# Side-chain replacements in a minibinder against glutamyl-tRNA amidotransferase

The target is glutamyl-tRNA amidotransferase, or possibly one domain of it, from an unclassified member of candidate division Zixibacteria.

Target sequence: MTLKDRISEDLKGAIKSGDKPRLSVVRLLKSEIINKEIQKGGELEEDEIFALLSSMIKKRKEALEQFRSADRQDLVDRETKELEILCGYQPAQLTEAELQQLIDETIGEIGADDISVLGKVMKTVMPKVRGRAEGALVRDMVAKCLKSA

Starting binder: SNVDLDETDDFVKAAIKSIYAKKGIPLSEDDEIELIDLAMSFAQNLPYGLQAARYFWKELREKAGEKIAEELVDEIEKFFRERGVKVPKSYRSQ

Predicted structure:
Amino acid sequence: MTLKDRISEDLKGAIKSGDKPRLSVVRLLKSEIINKEIQKGGELEEDEIFALLSSMIKKRKEALEQFRSADRQDLVDRETKELEILCGYQPAQLTEAELQQLIDETIGEIGADDISVLGKVMKTVMPKVRGRAEGALVRDMVAKCLKSA
Amino acid sequence: SNVDLDETDDFVKAAIKSIYAKKGIPLSEDDEIELIDLAMSFAQNLPYGLQAARYFWKELREKAGEKIAEELVDEIEKFFRERGVKVPKSYRSQ
Repeated sequence: MTLKDRISEDLKGAIKSGDKPRLSVVRLLKSEIINKEIQKGGELEEDEIFALLSSMIKKRKEALEQFRSADRQDLVDRETKELEILCGYQPAQLTEAELQQLIDETIGEIGADDISVLGKVMKTVMPKVRGRAEGALVRDMVAKCLKSA
Repeated sequence: SNVDLDETDDFVKAAIKSIYAKKGIPLSEDDEIELIDLAMSFAQNLPYGLQAARYFWKELREKAGEKIAEELVDEIEKFFRERGVKVPKSYRSQ
């Protein structure tokens, strides 16, 4: 079952059950995929859908932080539920150990030995990570590696 | 957006049932669910994305047939216009 097939089946199930938060989130995800496919002129690859999903999750995490700082528990609860639903479509996340190994391998491939090339390392490692770790965590770990070299 | 998607969902469900009841055409639960999915996907995109609206219009037409699809989108357009939402005019022309 492809990710797009799963999204379609989950949406039909949410309609049947009347799960409003799930309906809202999954409809938005489906719509974003279709809009991107129209822009591209073809179907998105699964990695492209994961990148779109990561962007949507980031935006909702930012909104959640704003609602928490505004002490709006009603919006926090709703955003938390919707965020959980979106995260459920992500691929299995890398552990910190797995991510460290990937970073070490990438640094070795580039021959990177200095913090000044952090951006170059990030440009190489993030396509390999796509959707399986947060960019901020990856950046922090890469920076630590480059400083210790 | 000025559009409440929960209110839109309730409206779309009612419109589908009303159209099929008026025409005396039976509607299975599975077909009703698929029509709600397609109609809401159409409605969600109608104010903002002409190309996506065209995509879902074609899907609706394929699923429900021309007459029912036209009647349903007419009701959705009316629903949006009554709420001050501008809708594109040319998504049906393909």

All structures here are computer models, and every effect on binding is predicted from them rather than measured.

## Trial 1: D10E and Q44K

The starting binder is the first template, meaning the best design so far. Its D10 forms a salt bridge with target K20, and its Q44 rests against target R27. Replacing both is predicted to be severely damaging, and no reliable binding arrangement emerges. The new lysine may repel target R27, but the two effects cannot be separated.

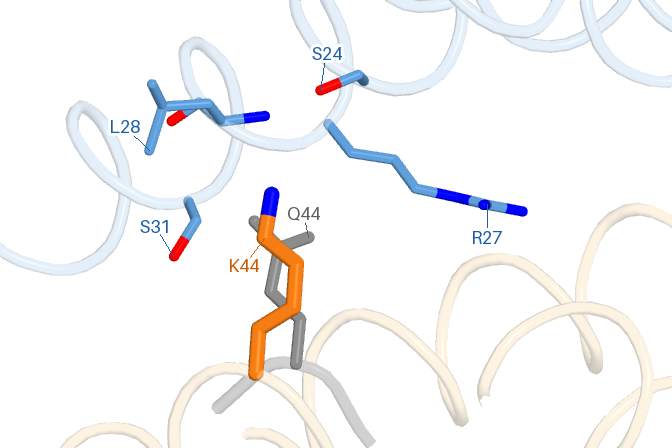
Binder Q44K near target S24, R27, L28 and S31, with the old side chain gray, the new one orange and target residues blue. In every panel, a dashed line is a polar contact in that particular model; the discussion ignores those that don't recur across predictions.

## Trial 2: D6N

Binder D6, in helix 1, lies against target K20. Its replacement with neutral asparagine is predicted to be tolerated, but without a gain the template stays. N6 keeps the contact, which apparently needs no negative charge.

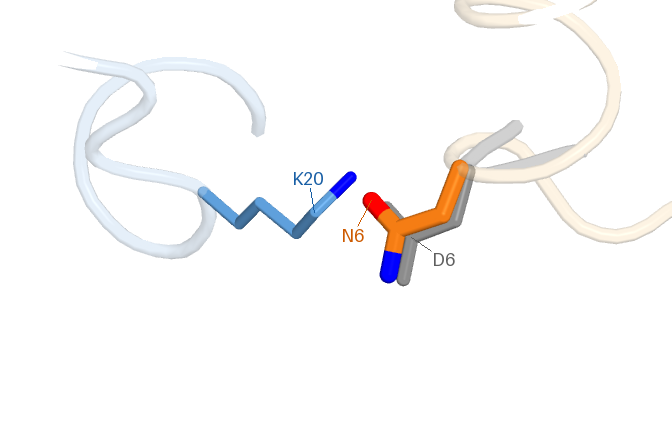
Binder D6N beside target K20.

## Trial 3: D6S and S41D

Binder D6 meets target K20, while S41, in helix 2, only grazes target K30. The pair of replacements is predicted to be damaging and is discarded. The binder cannot be placed with confidence, so there are no contacts to explain why.

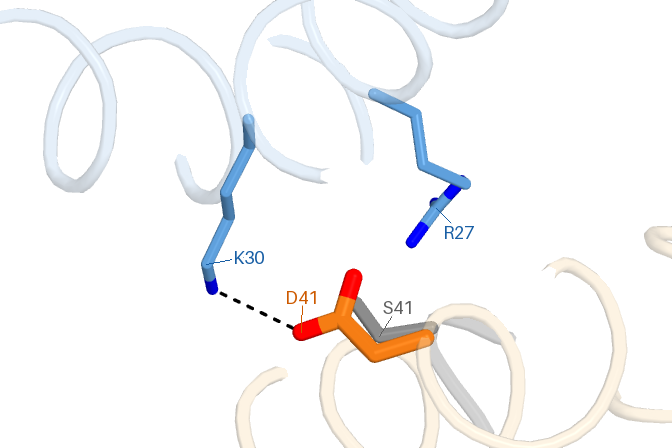
Binder S41D near target R27 and K30.

## Trial 4: D10S and F56I

Binder D10 pairs with target K20, and F56, in helix 3, covers target K30 and I34. Shrinking both is predicted to be tolerated, leaving the template unchanged. S10 loses the salt bridge, I56 reaches only target I34, and binder Y55 slips off that residue. The lost contacts therefore seem dispensable here.

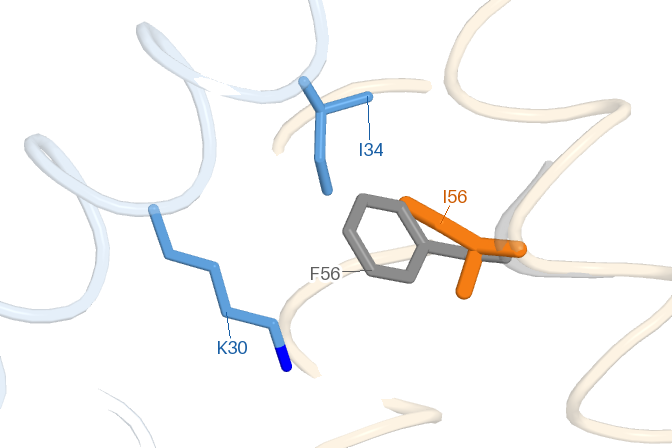
Binder F56I beside target K30 and I34.

## Trial 5: N45D

In helix 2, binder N45 hydrogen-bonds to target S31. Aspartate is predicted to be neutral in effect and is not adopted. D45 keeps the bond, probably because either side chain can accept it from the serine hydroxyl.

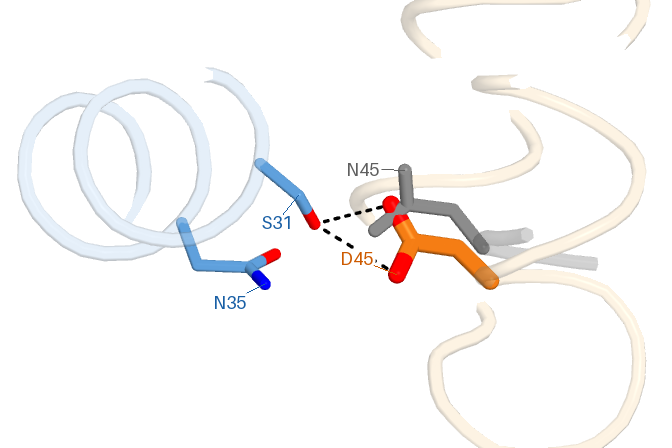
Binder N45D near target S31 and N35.

## Trial 6: D9E

Binder D9, in helix 1, forms a salt bridge with target R27. Lengthening it to glutamate is predicted to be tolerated, and the template stands. The bridge survives, presumably because two flexible side chains can absorb the extra length.

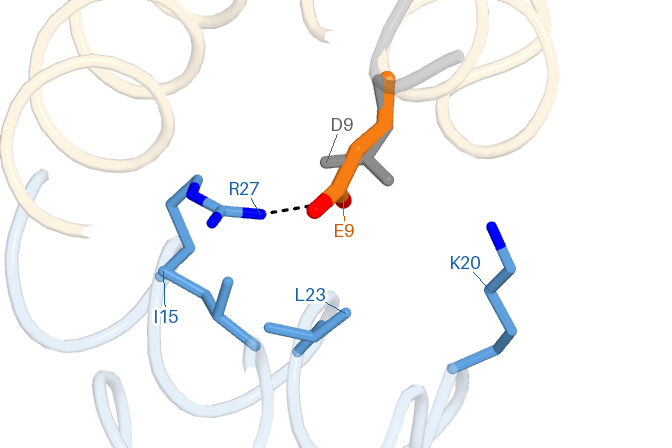
Binder D9E among target I15, K20, L23 and R27.

## Trial 7: N45Y

Tyrosine replaces binder N45, the hydrogen-bond partner of target S31. It is predicted to be tolerated and is not kept. Y45 lies against target S31 and N35, bonds to the backbone of target S31 and E32, and also bonds to the E32 side chain. Binder D37 gains a salt bridge to target R27 and binder S41 a bond to target S31, while binder I36 leaves target I15. The polar gains may merely offset lost hydration and hydrophobic contact.

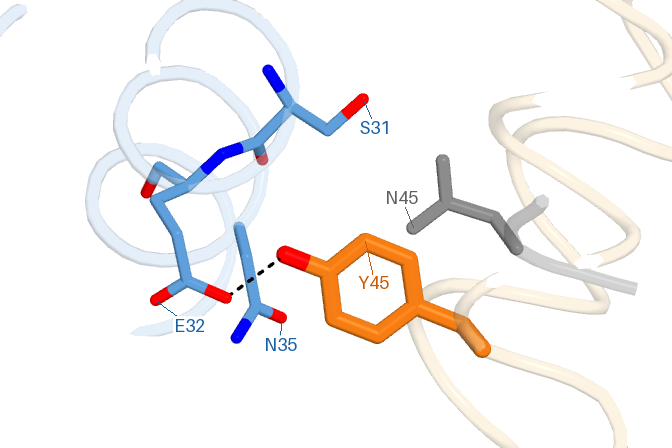
Binder N45Y beside target S31, E32 and N35.

## Trial 8: E29R and Q51N

Binder E29, in helix 2, brushes target K16, and Q51, in helix 3, leans on target I38. Together the replacements are predicted to be tolerated, and the template stays. Both contacts persist. Position 29 may be too peripheral for its charge to matter much.

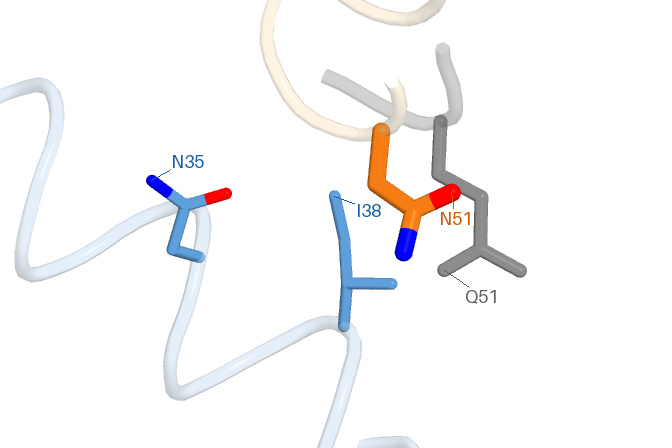
Binder Q51N near target N35 and I38.

## Trial 9: I33F and N45M

Binder I33, in helix 2, nestles among target K12, I15 and K16, while N45 bonds to target S31. This combination is predicted to be damaging and is dropped. No dependable complex emerges. Phenylalanine might crowd its site, or methionine might forfeit a hydrogen bond to target S31, which aspartate and tyrosine both supply.

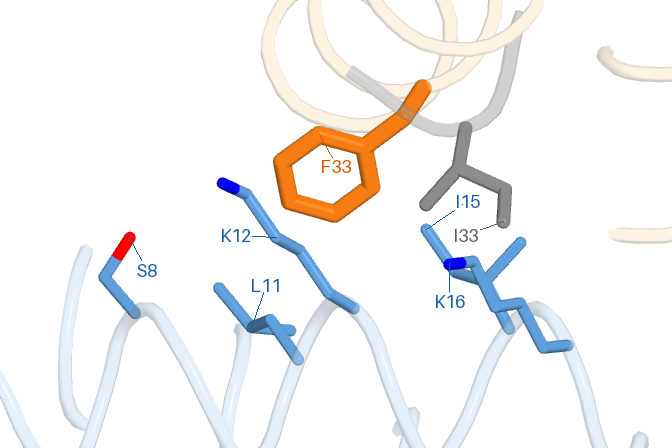
Binder I33F among target L11, K12, I15 and K16.

## Trial 10: Q51P

Binder Q51 touches target I38 from the start of helix 3. Proline here is predicted to be advantageous and enters the template. P51 keeps the contact, and the backbone of binder A52 gains a hydrogen bond to target N35. Proline's nonpolar ring suits an isoleucine partner and may steady the helix's first turn in a way glutamine and asparagine do not.

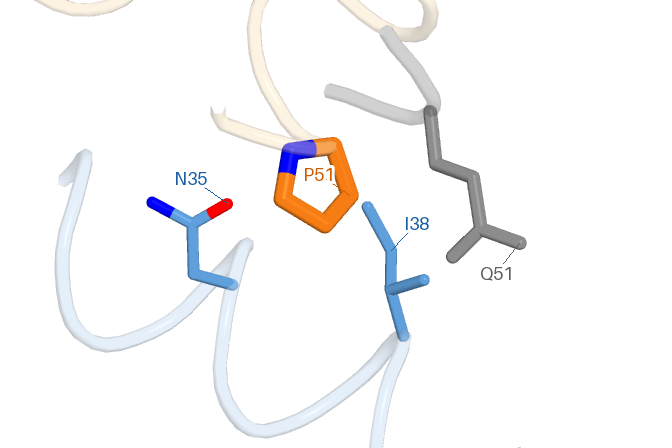
Binder Q51P near target N35 and I38.

## Trial 11: F56Y and E70L

Binder F56 lies across target K30 and I34, whereas E70, in helix 4, has no lasting target contact. The pair is predicted to be advantageous, and both are carried forward. Y56 touches only target I34, and L70 stays off the interface. Binder M40 gains contact with target L23, binder S41 meets target R27, and binder Q44 hydrogen-bonds to that arginine, although binder D9 loses a salt bridge to target K20. Helix 2 may be seated better, but neither replacement can be credited alone.

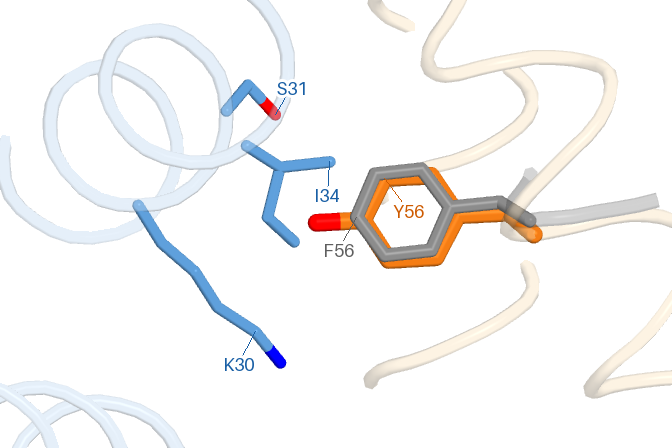
Binder F56Y near target K30, S31 and I34.

## Trial 12: P47L

Binder P47, at the end of helix 2, makes no consistent contact with the target. Leucine is predicted to be advantageous and joins the template. L47 makes none either, but binder L50, in the following loop, now meets target N35, while binder Q44 leaves target L28. The benefit is probably indirect, with the loss of proline letting the nearby backbone settle differently.

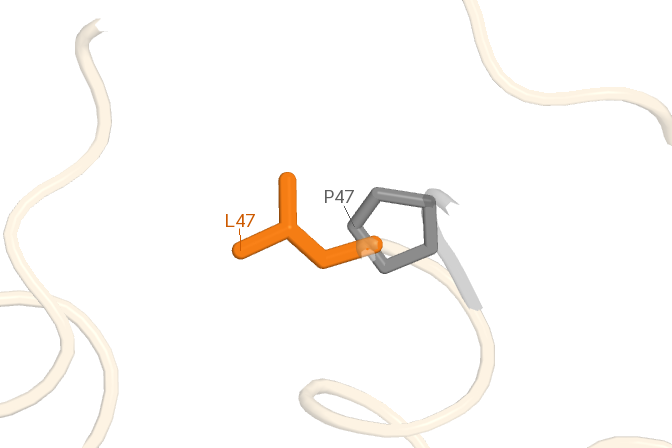
Binder P47L, with no target residue near enough to draw.

## Trial 13: I33E and A52L

Binder I33 sits against target K12, I15 and K16, and the A52 backbone bonds to target N35. These replacements are predicted to be strongly damaging and are rejected. E33 loses target K12, while L52 trades the bond for contact with target S31 and I34. Binder I36, M40 and Q44 each lose an interaction. Target K20 gains bonds to binder D6 and D9 but also nears the like-charged binder K13. A charge against target I15, extra bulk at position 52, or both may shift the binder.

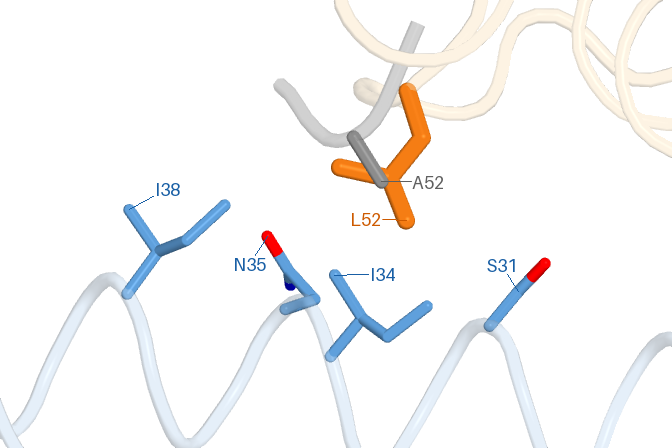
Binder A52L among target S31, I34, N35 and I38.

## Trial 14: M40I and N45D

In helix 2, binder M40 touches target L23 and R27, and N45 by now bonds to target S31 and N35. The double replacement is predicted to be advantageous and becomes the template. Both positions keep their partners, and I40 adds contact with target I15 and a backbone hydrogen bond to target R27. Binder D37 also reaches target I15, while binder S41 and Y56 engage target K30. Since N45D alone is neutral on an earlier template, a snugger fit of the branched isoleucine is the likelier cause, though M40I is not tested alone.

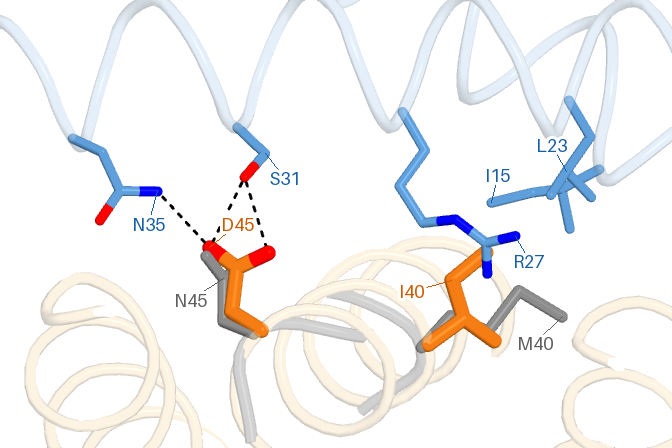
Binder M40I and N45D with target I15, L23, R27, S31 and N35.

## Trial 15: D37K and S41Y

Binder D37 touches target L11 and I15 and forms a salt bridge with target K30, which also hydrogen-bonds to binder S41. Changing both is predicted to be severely damaging, so the template stays. K37 keeps the nonpolar contacts but sets a positive charge beside target K30. Y41 presses on target L11, R27 and K30 without the hydrogen bond. Binder I40 and Y55 lose contacts, while binder L5 and Q44 gain some. Repulsion and crowding are both plausible causes.

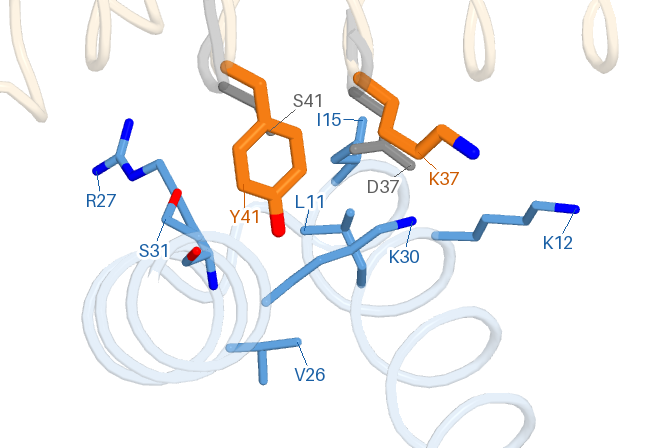
Binder D37K and S41Y near target L11, I15, R27 and K30.

## Trial 16: D9R

Arginine reverses the charge of binder D9, the salt-bridge partner of target R27. The replacement is predicted to be highly damaging and is discarded. R9 lies against target L23 and S24, close to the positive target R78. Binder I40 loses its hold on target I15 and L23 and its backbone bond, despite new contacts from binder S41 and P51. With glutamate tolerated earlier, this position appears to need negative charge more than an exact length.

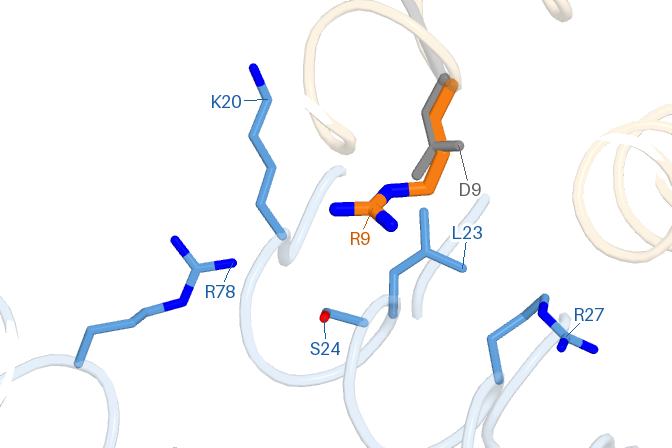
Binder D9R among target K20, L23, S24, R27 and R78.

## Trial 17: Y56W

Binder Y56 rests on target K30 and I34. Tryptophan is predicted to be tolerated and is not adopted. W56 keeps both contacts, while binder I40 loses its backbone bond to target R27. The larger ring seems to find nothing more to grip.

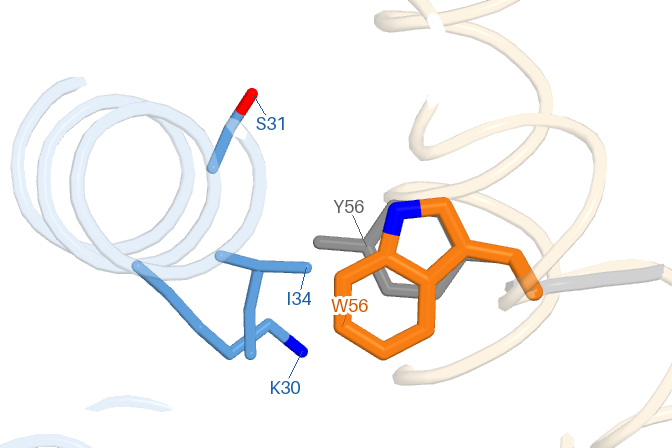
Binder Y56W near target K30, S31 and I34.

## Trial 18: K13I and Y56W

Binder K13, in helix 1, skims target I15 and L23, and Y56 covers target K30 and I34. The pair is predicted to be neutral, so the template holds. I13 finds no stable contact, and W56 keeps the tyrosine's partners. Binder D37 leaves target I15, and binder I40 again loses its backbone bond. The isoleucine probably falls short of the target's nonpolar patch.

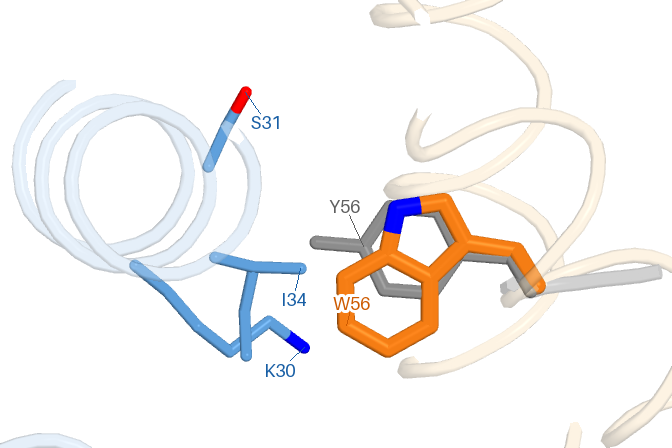
Binder Y56W beside target K30, S31 and I34.

## What this target wants from a binder

The best design comes from trial 14 and carries M40I, N45D, P47L, Q51P, F56Y and E70L. Together these are predicted to be highly advantageous over the start, with a confidently modelled interface.

Final binder: SNVDLDETDDFVKAAIKSIYAKKGIPLSEDDEIELIDLAISFAQDLLYGLPAARYYWKELREKAGEKIALELVDEIEKFFRERGVKVPKSYRSQ

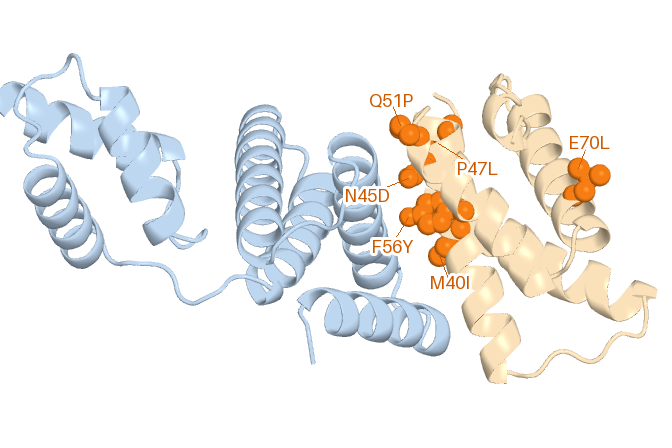
The final complex, with the target pale blue, the binder pale orange and the replaced side chains as orange spheres.

The predictions favor acids facing the target's positive residues, most clearly at binder position 9, opposite target R27, and probably at 37, opposite target K30. The acids at binder positions 6 and 10 look less essential.

They also favor nonpolar contact: binder isoleucines 33, 36 and 40 around target I15, proline 51 against target I38, and tyrosines 55 and 56 on target I34, with latitude at 56. Binder S41, Q44, D45 and the A52 backbone supply hydrogen bonds along the target helix from R27 to N35, and leucine at binder position 47 appears to help indirectly.

The models argue against arginine at binder position 9. On the weaker evidence of paired replacements, they also discourage positive charge at 37 or 44, an acid or aromatic ring at 33 or 41, and extra bulk at 52.